# A nanobody against a GNAT acetyltransferase

The starting design is a 119-residue nanobody that sits against a largely helical surface of a GNAT family acetyltransferase from Roseobacteraceae. Every structure and binding effect here is a computational prediction, with no experiment behind it.

Target sequence: MIRDATFVDWPAVDRMARQFRDSAAPWIAYEPARFRRTFDALVVQEHGCALMLENGKGILMAIALPSPFSGELVAQEIMWWIEPEARGRGREMLDAYETWARAIGAMRCGVTCLDDRTANLFARRGYERAELAYRVY

Starting nanobody: QVQLVESGGGLVQAGGSLRLSCTASGRTSSIRAIAWFRQAPGKEREFLATVLYRDDKTYYMDSVKGRFTISRDKGKNTVYLQMDSLKPEDTAVYYCTAYSADEPLGSYWGQGTQVTVSS

This is the structural model for those sequences.
């Protein structure tokens, strides 16, 4: 079962954010106190999304914001992580995210992927590649 | 665009009680939740309790559950933290923070109020 996260879920969210950074996004600076503020805000905002597996071993965080071009609401996933013990539950979490995005009236529902396996999964669900992101230090 | 002022801190003996207040001003209609945190010297801020404005649901850290009660006075734009059965370990600066729709990935903080619990 997918449930909404609450403020007391922070220890599990912190653990999974560290795992995400270490495994999938090692270039990201991680400040727990700052990320807690992001998490807490997403829990309480109408256009914020924080979804959790009932066993606490998967988290999906997202936000919906007005497009700077049209003002239309666009949902975008911020972090999606599932611990190894709960692998196989990814479709369930993604279904819940897409359902949430539709329920709040988002015109688009986006994800960021960091490897080809995840990109292939999204393509099979009908996601289209929207952009390439580049960074400099 | 939200300002918060904490009050009600002070010196109290162990076993005693205090009630803290967090009064909001500015764009208070955009507030979605208020939470209490505390920070003891040399430690990181820790979450204590929160109240969600949409349904008045409350959440507490286990360490304070049963001793602390968060409540809201909608007419005064004020959230209270009733602290009972205080222990010396509760000595800290207590902060409230507001999560507002106009700052969707962050929050506003008050200045803090000192609570000192003597043995």

Numbering runs sequentially along each chain, without an antibody scheme.

The binder's framework residue F47 and CDR2 residues T50 and L52 gather around target F7, with binder Y59 on target T6. In CDR1, R32 and A33 rest on target V44, and R32 forms a salt bridge with target E46. CDR3 places Y99 against the target's F7, D40, A41 and V44, and L105 against its L42 and I63.

All mutations are in the binder. Each design is built from, and compared with, the best so far, called the baseline.

## CDR3 and its neighbors

Carrying G106P and S107F, the binder is predicted to interact far more weakly than the baseline. Originally, G106 only grazes target R34 and A41, and S107 grazes target R37. The variant has no reliable pose. Proline restricts the backbone and phenylalanine adds bulk, so either might disturb the loop.

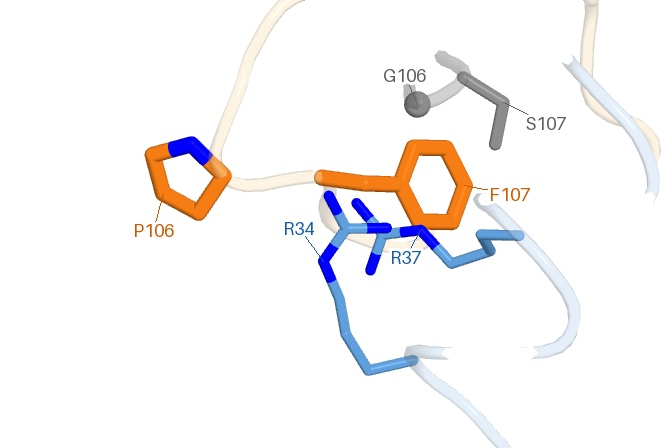
S107F and G106P near target R34 and R37, laid onto the baseline pose, with old side chains gray, new ones orange and target residues blue. Dashes in these pictures mark polar contacts in a single prediction; the description keeps to bonds found in a majority of the models.

Next come Y99R and A101P, and predicted binding worsens sharply. Binder Y99 supplies both a packing ring and a hydrogen bond to target D40, whereas A101 hardly reaches target Q45. Arginine could in principle pair with aspartate, but it lacks the ring, and this variant cannot be placed with confidence.

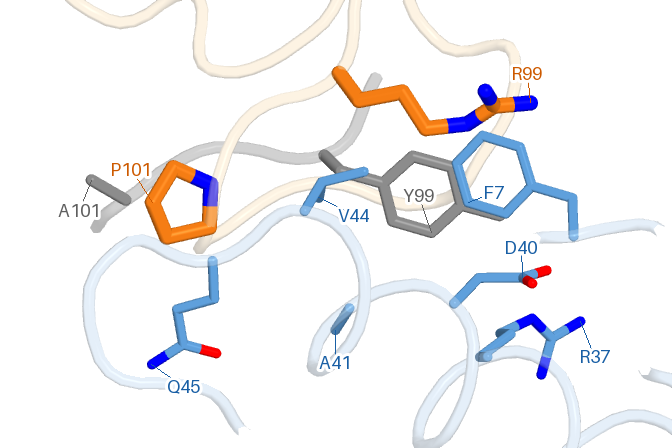
Y99R and A101P near target F7, D40, V44 and Q45.

L52I with S100P is computed to have essentially no effect. Isoleucine only brushes target F7 and V44, where leucine packs on F7, and binder Y99 loses target A41. Position 100 keeps its backbone hydrogen bond to target Q45, presumably through the carbonyl, since proline has no amide hydrogen. The baseline stays.

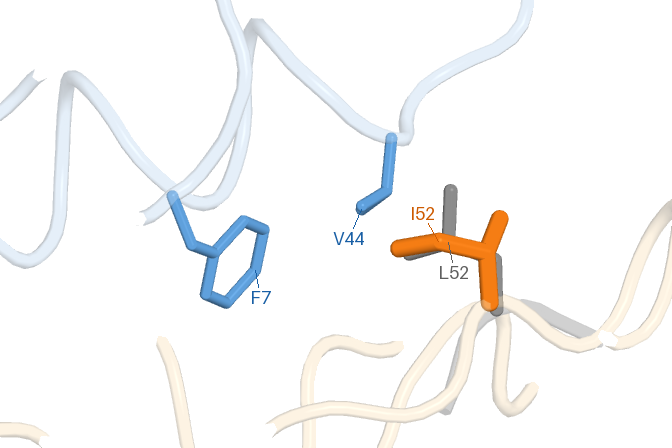
L52I beside target F7 and V44.

With R32K, A101P and L105M, the modelled interaction is much weaker, and no dependable pose emerges. Lysine keeps the charge that binder R32 offers target E46, while methionine stays nonpolar where L105 meets target L42 and I63. Both look conservative, but they arrive with a proline, and the three effects cannot be separated.

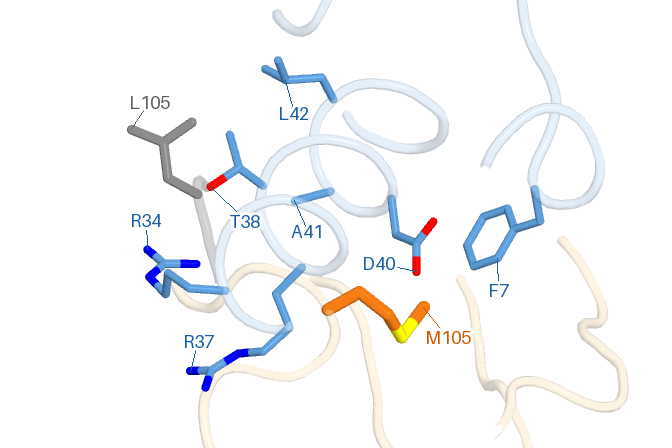
L105M near target R34, T38, A41 and L42, laid onto the baseline pose.

## CDR2 and the residues around target F7

For T50S and Y108I, predicted binding improves. Serine, a methyl group smaller than threonine, still packs on target F7, and binder L52 gains contact with target V44. Neither residue at 108 touches the target steadily. A subtle resettling is plausible, though the contacts do not show which mutation helps. Both enter the baseline.

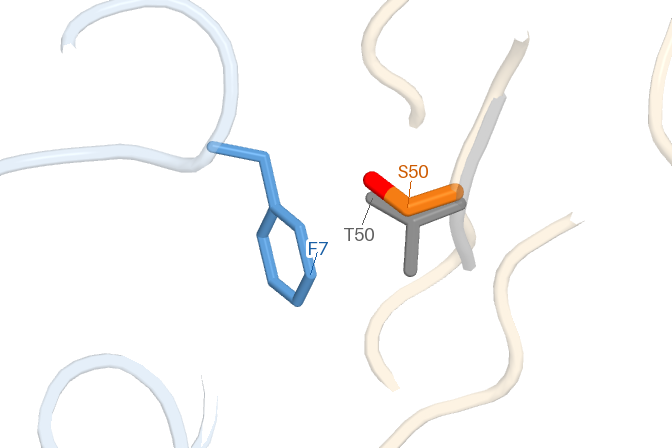
T50S beside target F7.

## The CDR3 loop and target I63

A101G with L105Q is strongly unfavorable in the prediction, leaving the pose uncertain. In the baseline, binder A101 skims target Q45, while L105 packs on target L42 and I63 and hydrogen-bonds to target R34 through its backbone. A polar amide probably suits that nonpolar patch poorly, and glycine may loosen the loop.

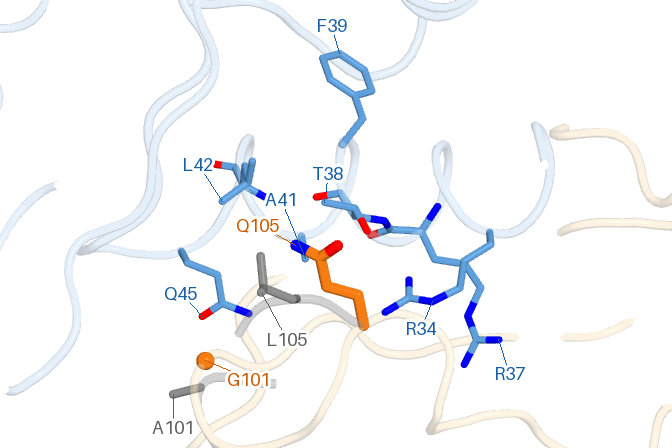
L105Q and A101G near target R34, L42 and Q45, laid onto the baseline pose.

Carrying E103D and P104I, the binder makes a weaker predicted interaction. Position 103 goes from grazing target A41 and Q45 to grazing only Q45. Isoleucine keeps proline's contact with target I63 and adds Q45, and binder R54 gains a hydrogen bond to the backbone of target V44. These gains do not explain the decline, and the pair is set aside.

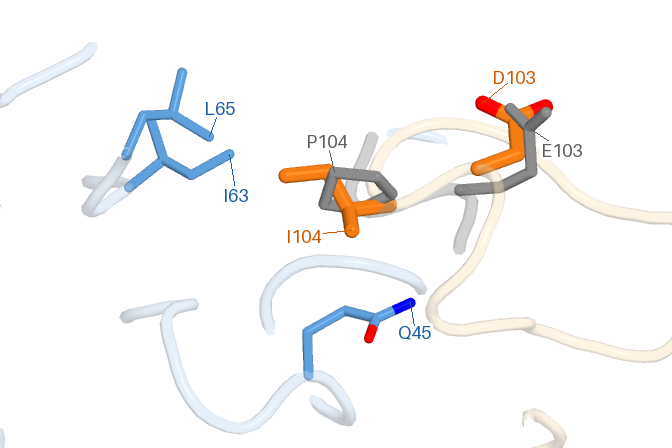
P104I and E103D near target Q45, I63 and L65.

With S100Y and L105D, modelled binding worsens. Tyrosine loses the backbone hydrogen bond to target Q45 and only skims that residue and target R37. Aspartate keeps none of leucine's steady contacts, as one might expect of a charge facing nonpolar side chains. Binder R32 also stops packing on target E46, and Y99 on target A41.

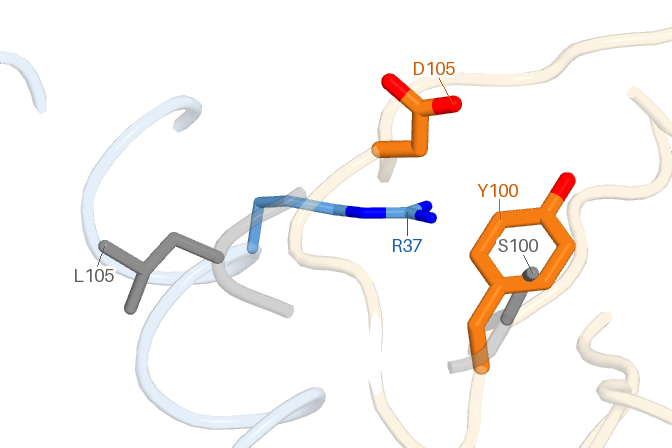
L105D and S100Y near target R37, with the old binder laid onto the new pose.

## CDR2 beside target T6 and F7

L52W with Y59H is predicted to be highly unfavorable, with no trustworthy pose. Binder L52 fits against target F7 and V44, where tryptophan may be too large. Histidine also offers a smaller ring than the tyrosine that rests on target T6.

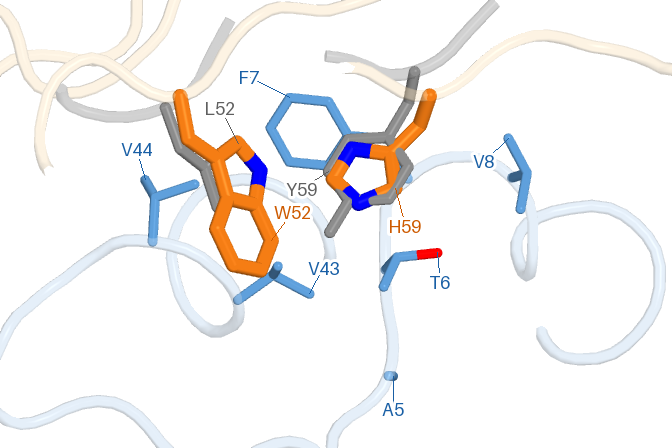
L52W and Y59H near target T6, F7 and V44.

## CDR3 along the target helix

Carrying A101S and L105S, the binder has a far weaker computed interaction and no settled position. Alanine's contact with target Q45 is marginal, so the likelier cost is at 105, where serine is too short and polar to cover target L42 and I63 as leucine does.

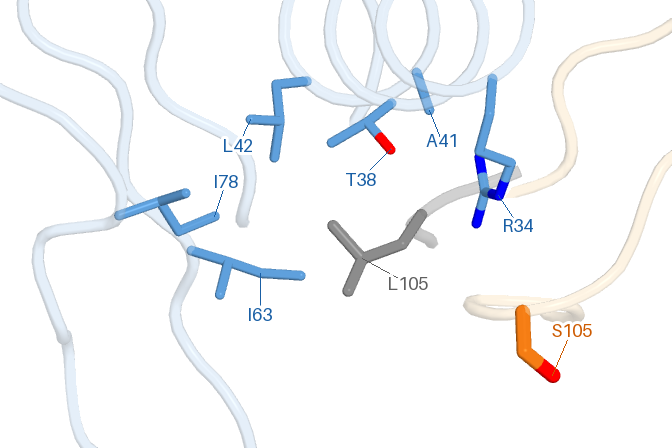
L105S near target R34, L42 and I63, laid onto the baseline pose.

For Y99L and S107V, predicted binding drops steeply and the pose is unresolved. Both mutations remove a hydroxyl. Binder Y99 hydrogen-bonds to target D40, and in this baseline S107 hydrogen-bonds to target R37 through both side chain and backbone. Nonpolar side chains cannot supply such bonds, which may account for the loss.

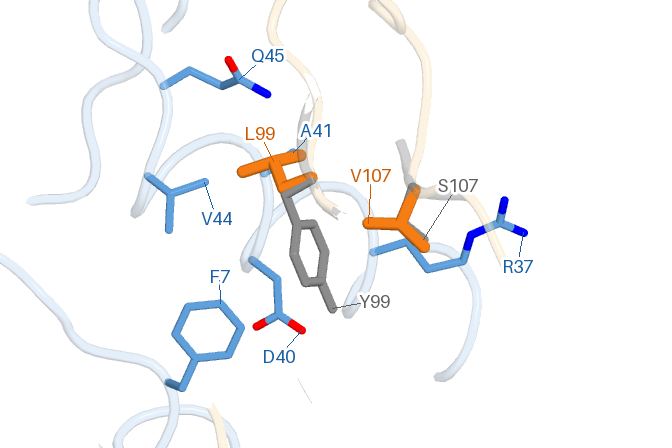
Y99L and S107V near target F7, R37 and D40, laid onto the baseline pose.

E103D, P104I and S107E together are favorable in the prediction. Glutamate trades serine's hydrogen bonds for a salt bridge with target R34 and packing on target R37, which now hydrogen-bonds to binder T97 and the backbone of A98. Binder I104 again meets target Q45 and I63, and R54 the backbone of target V44. Binder D103 has no steady contact, and L105 loses target L42.

The first two mutations alone do worse than the baseline, so S107E makes the difference here, probably because its negative charge complements the target's arginines. All three are carried forward.

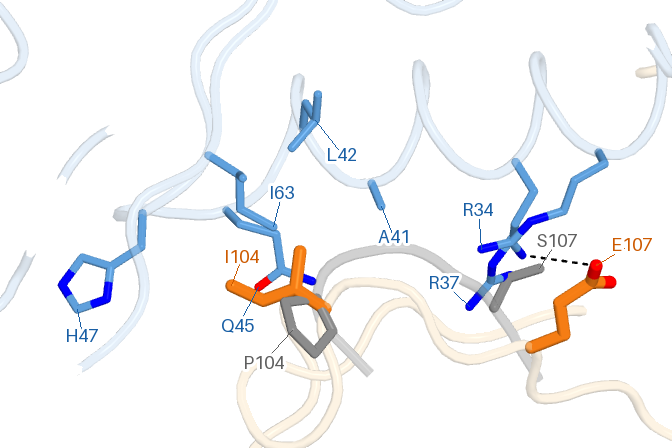
P104I and S107E near target R34, R37, Q45 and I63.

With R54K and L105F, the modelled interaction is stronger. Lysine gives up the hydrogen bond to target V44. Leucine at this stage packs on target T38 and I63; phenylalanine keeps both, adds target A41 and L42, and preserves the backbone bond to target R34. Fuller coverage by a broad, rigid ring is the likely benefit, although it is not tested alone. Both mutations join the baseline.

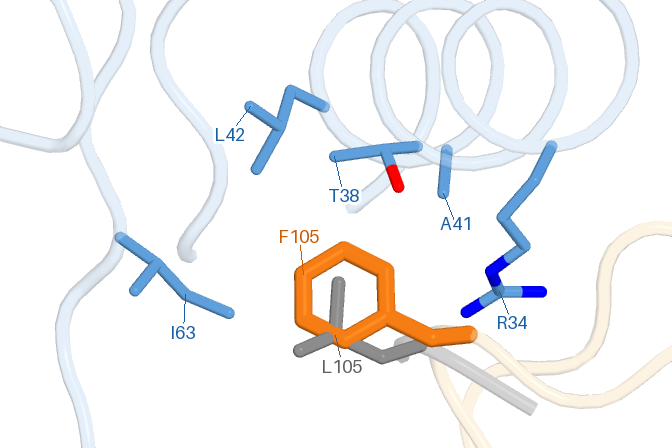
L105F among target R34, T38, A41, L42 and I63.

## The surface over target F7 and V44

With A35P and S50R, predicted binding falls a long way, and no credible pose remains. Binder A35 lies at the fringe of target F7, and S50 packs against it. Arginine may crowd a spot that accommodates serine or threonine, while proline could distort the binder's backbone.

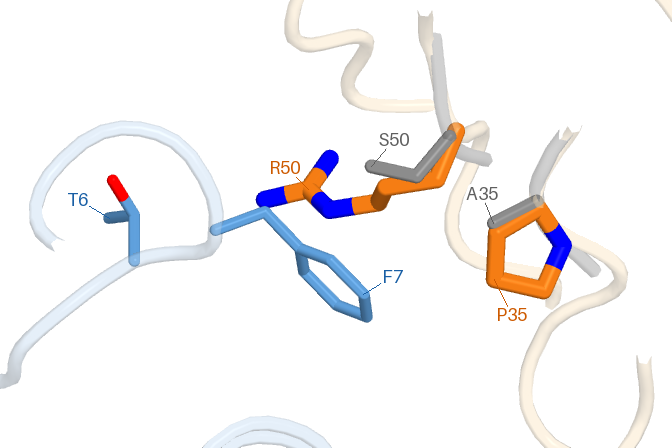
S50R and A35P near target T6 and F7, laid onto the baseline pose.

A33V, L52F and S100G are computed to be very unfavorable, and the binder's placement is unclear. The first two enlarge side chains that already touch target V44, suggesting overcrowding. Glycine may also loosen the backbone that bonds to target Q45.

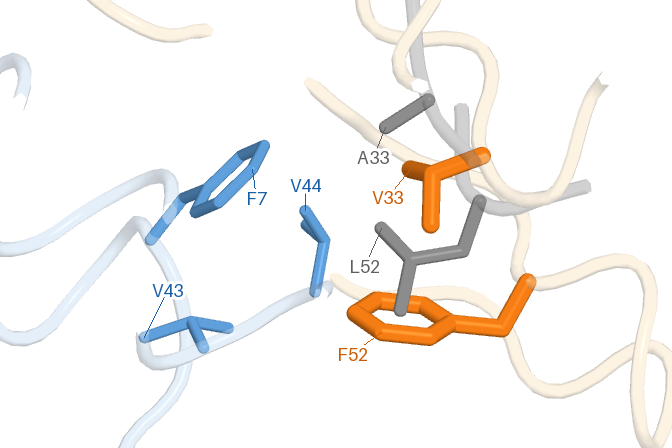
L52F and A33V near target F7, V43 and V44.

Carrying R32G and L52I, the binder is expected to interact much more weakly, again without a reliable pose. Glycine removes the side chain by which binder R32 packs on target V44, and isoleucine reshapes the contact with target F7 and V44. L52I appears earlier in a neutral pair, which casts suspicion on R32G, though the baseline has since changed.

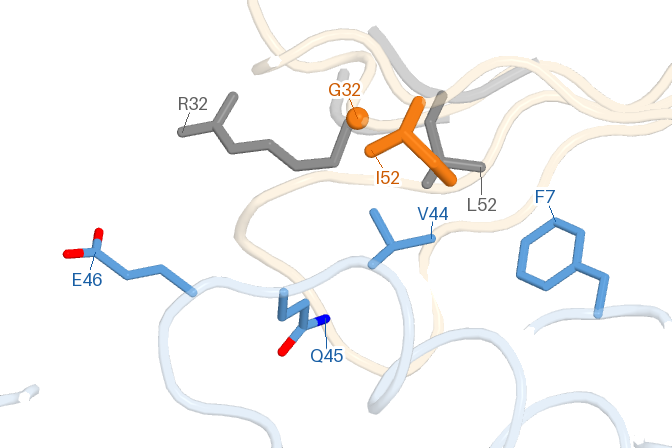
R32G and L52I near target F7, V44 and E46.

For R32W and Y99E, modelled binding deteriorates greatly and the pose is in doubt. Tryptophan puts a bulky ring where arginine's flexible chain lies on target V44. Glutamate removes the ring that packs on target F7, R37, D40 and V44, and may be repelled by D40.

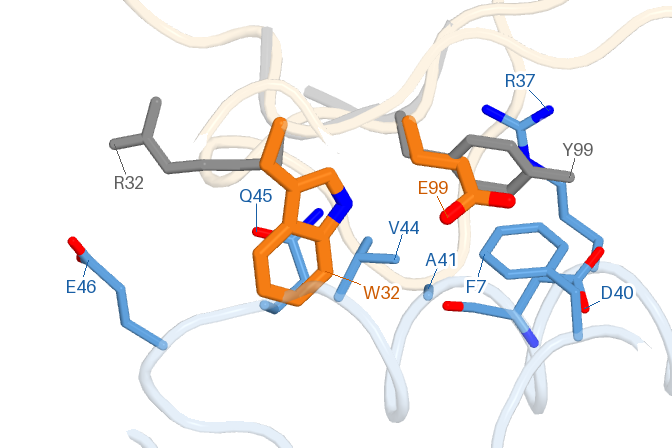
Y99E and R32W near target F7, D40 and V44, laid onto the baseline pose.

Y99I with I108V is strongly unfavorable in the prediction. Isoleucine still packs on target F7, D40 and V44 and picks up A41, but loses target R37 and the hydrogen bond to D40. Valine loses a faint touch on target R37, and binder E107 loses its salt bridge with target R34. Nonpolar packing apparently cannot make up for these polar links.

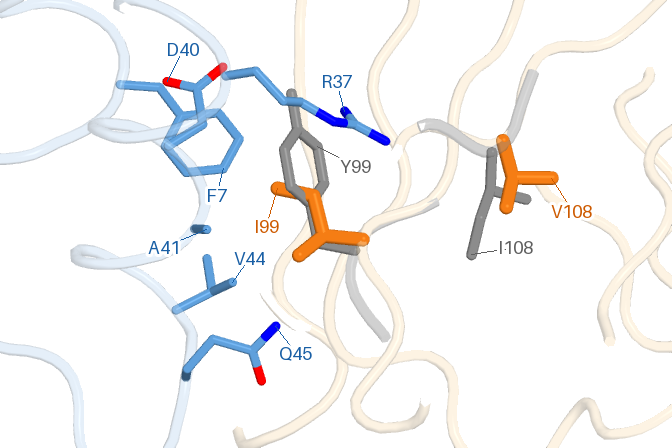
Y99I and I108V near target F7, R37, D40 and V44.

## What the target wants

The best design carries T50S, R54K, E103D, P104I, L105F, S107E and Y108I. It has a confidently modelled interface and is predicted to bind far better than the start.

Best design: QVQLVESGGGLVQAGGSLRLSCTASGRTSSIRAIAWFRQAPGKEREFLASVLYKDDKTYYMDSVKGRFTISRDKGKNTVYLQMDSLKPEDTAVYYCTAYSADDIFGEIWGQGTQVTVSS

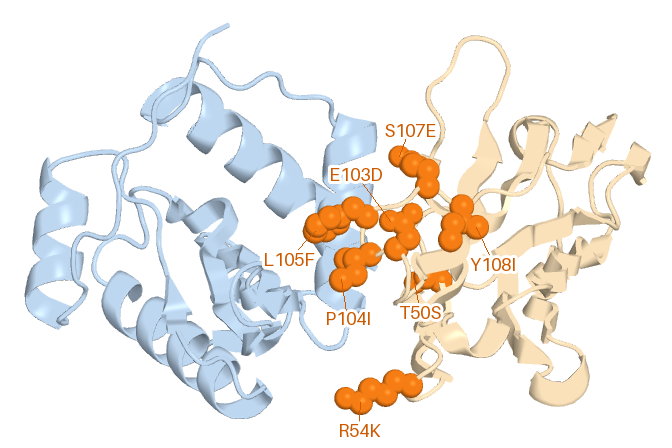
The final complex, with the target pale blue, the binder pale orange and side chains that differ from the start as orange spheres.

The predictions favor tyrosine at binder position 99, packing on target F7 and V44 while hydrogen-bonding to D40. At 105 they favor a bulky nonpolar side chain, with phenylalanine covering target T38, A41, L42 and I63. At 107 they favor glutamate, paired with target R34 and lying against R37, the most clearly isolated gain.

Around target F7 and V44, the favored binder keeps small residues at 33 and 50, leucine at 52, and R32 and F47 in place. Backbone hydrogen bonds from CDR3 to target R34, R37 and Q45 complete the interface.

The predictions argue against replacing binder Y99, putting polar or charged residues at 105 or nonpolar ones at 107, and adding bulk at 33, 50 or 52. Because these mutations are all tested in combination, each warning is an inference.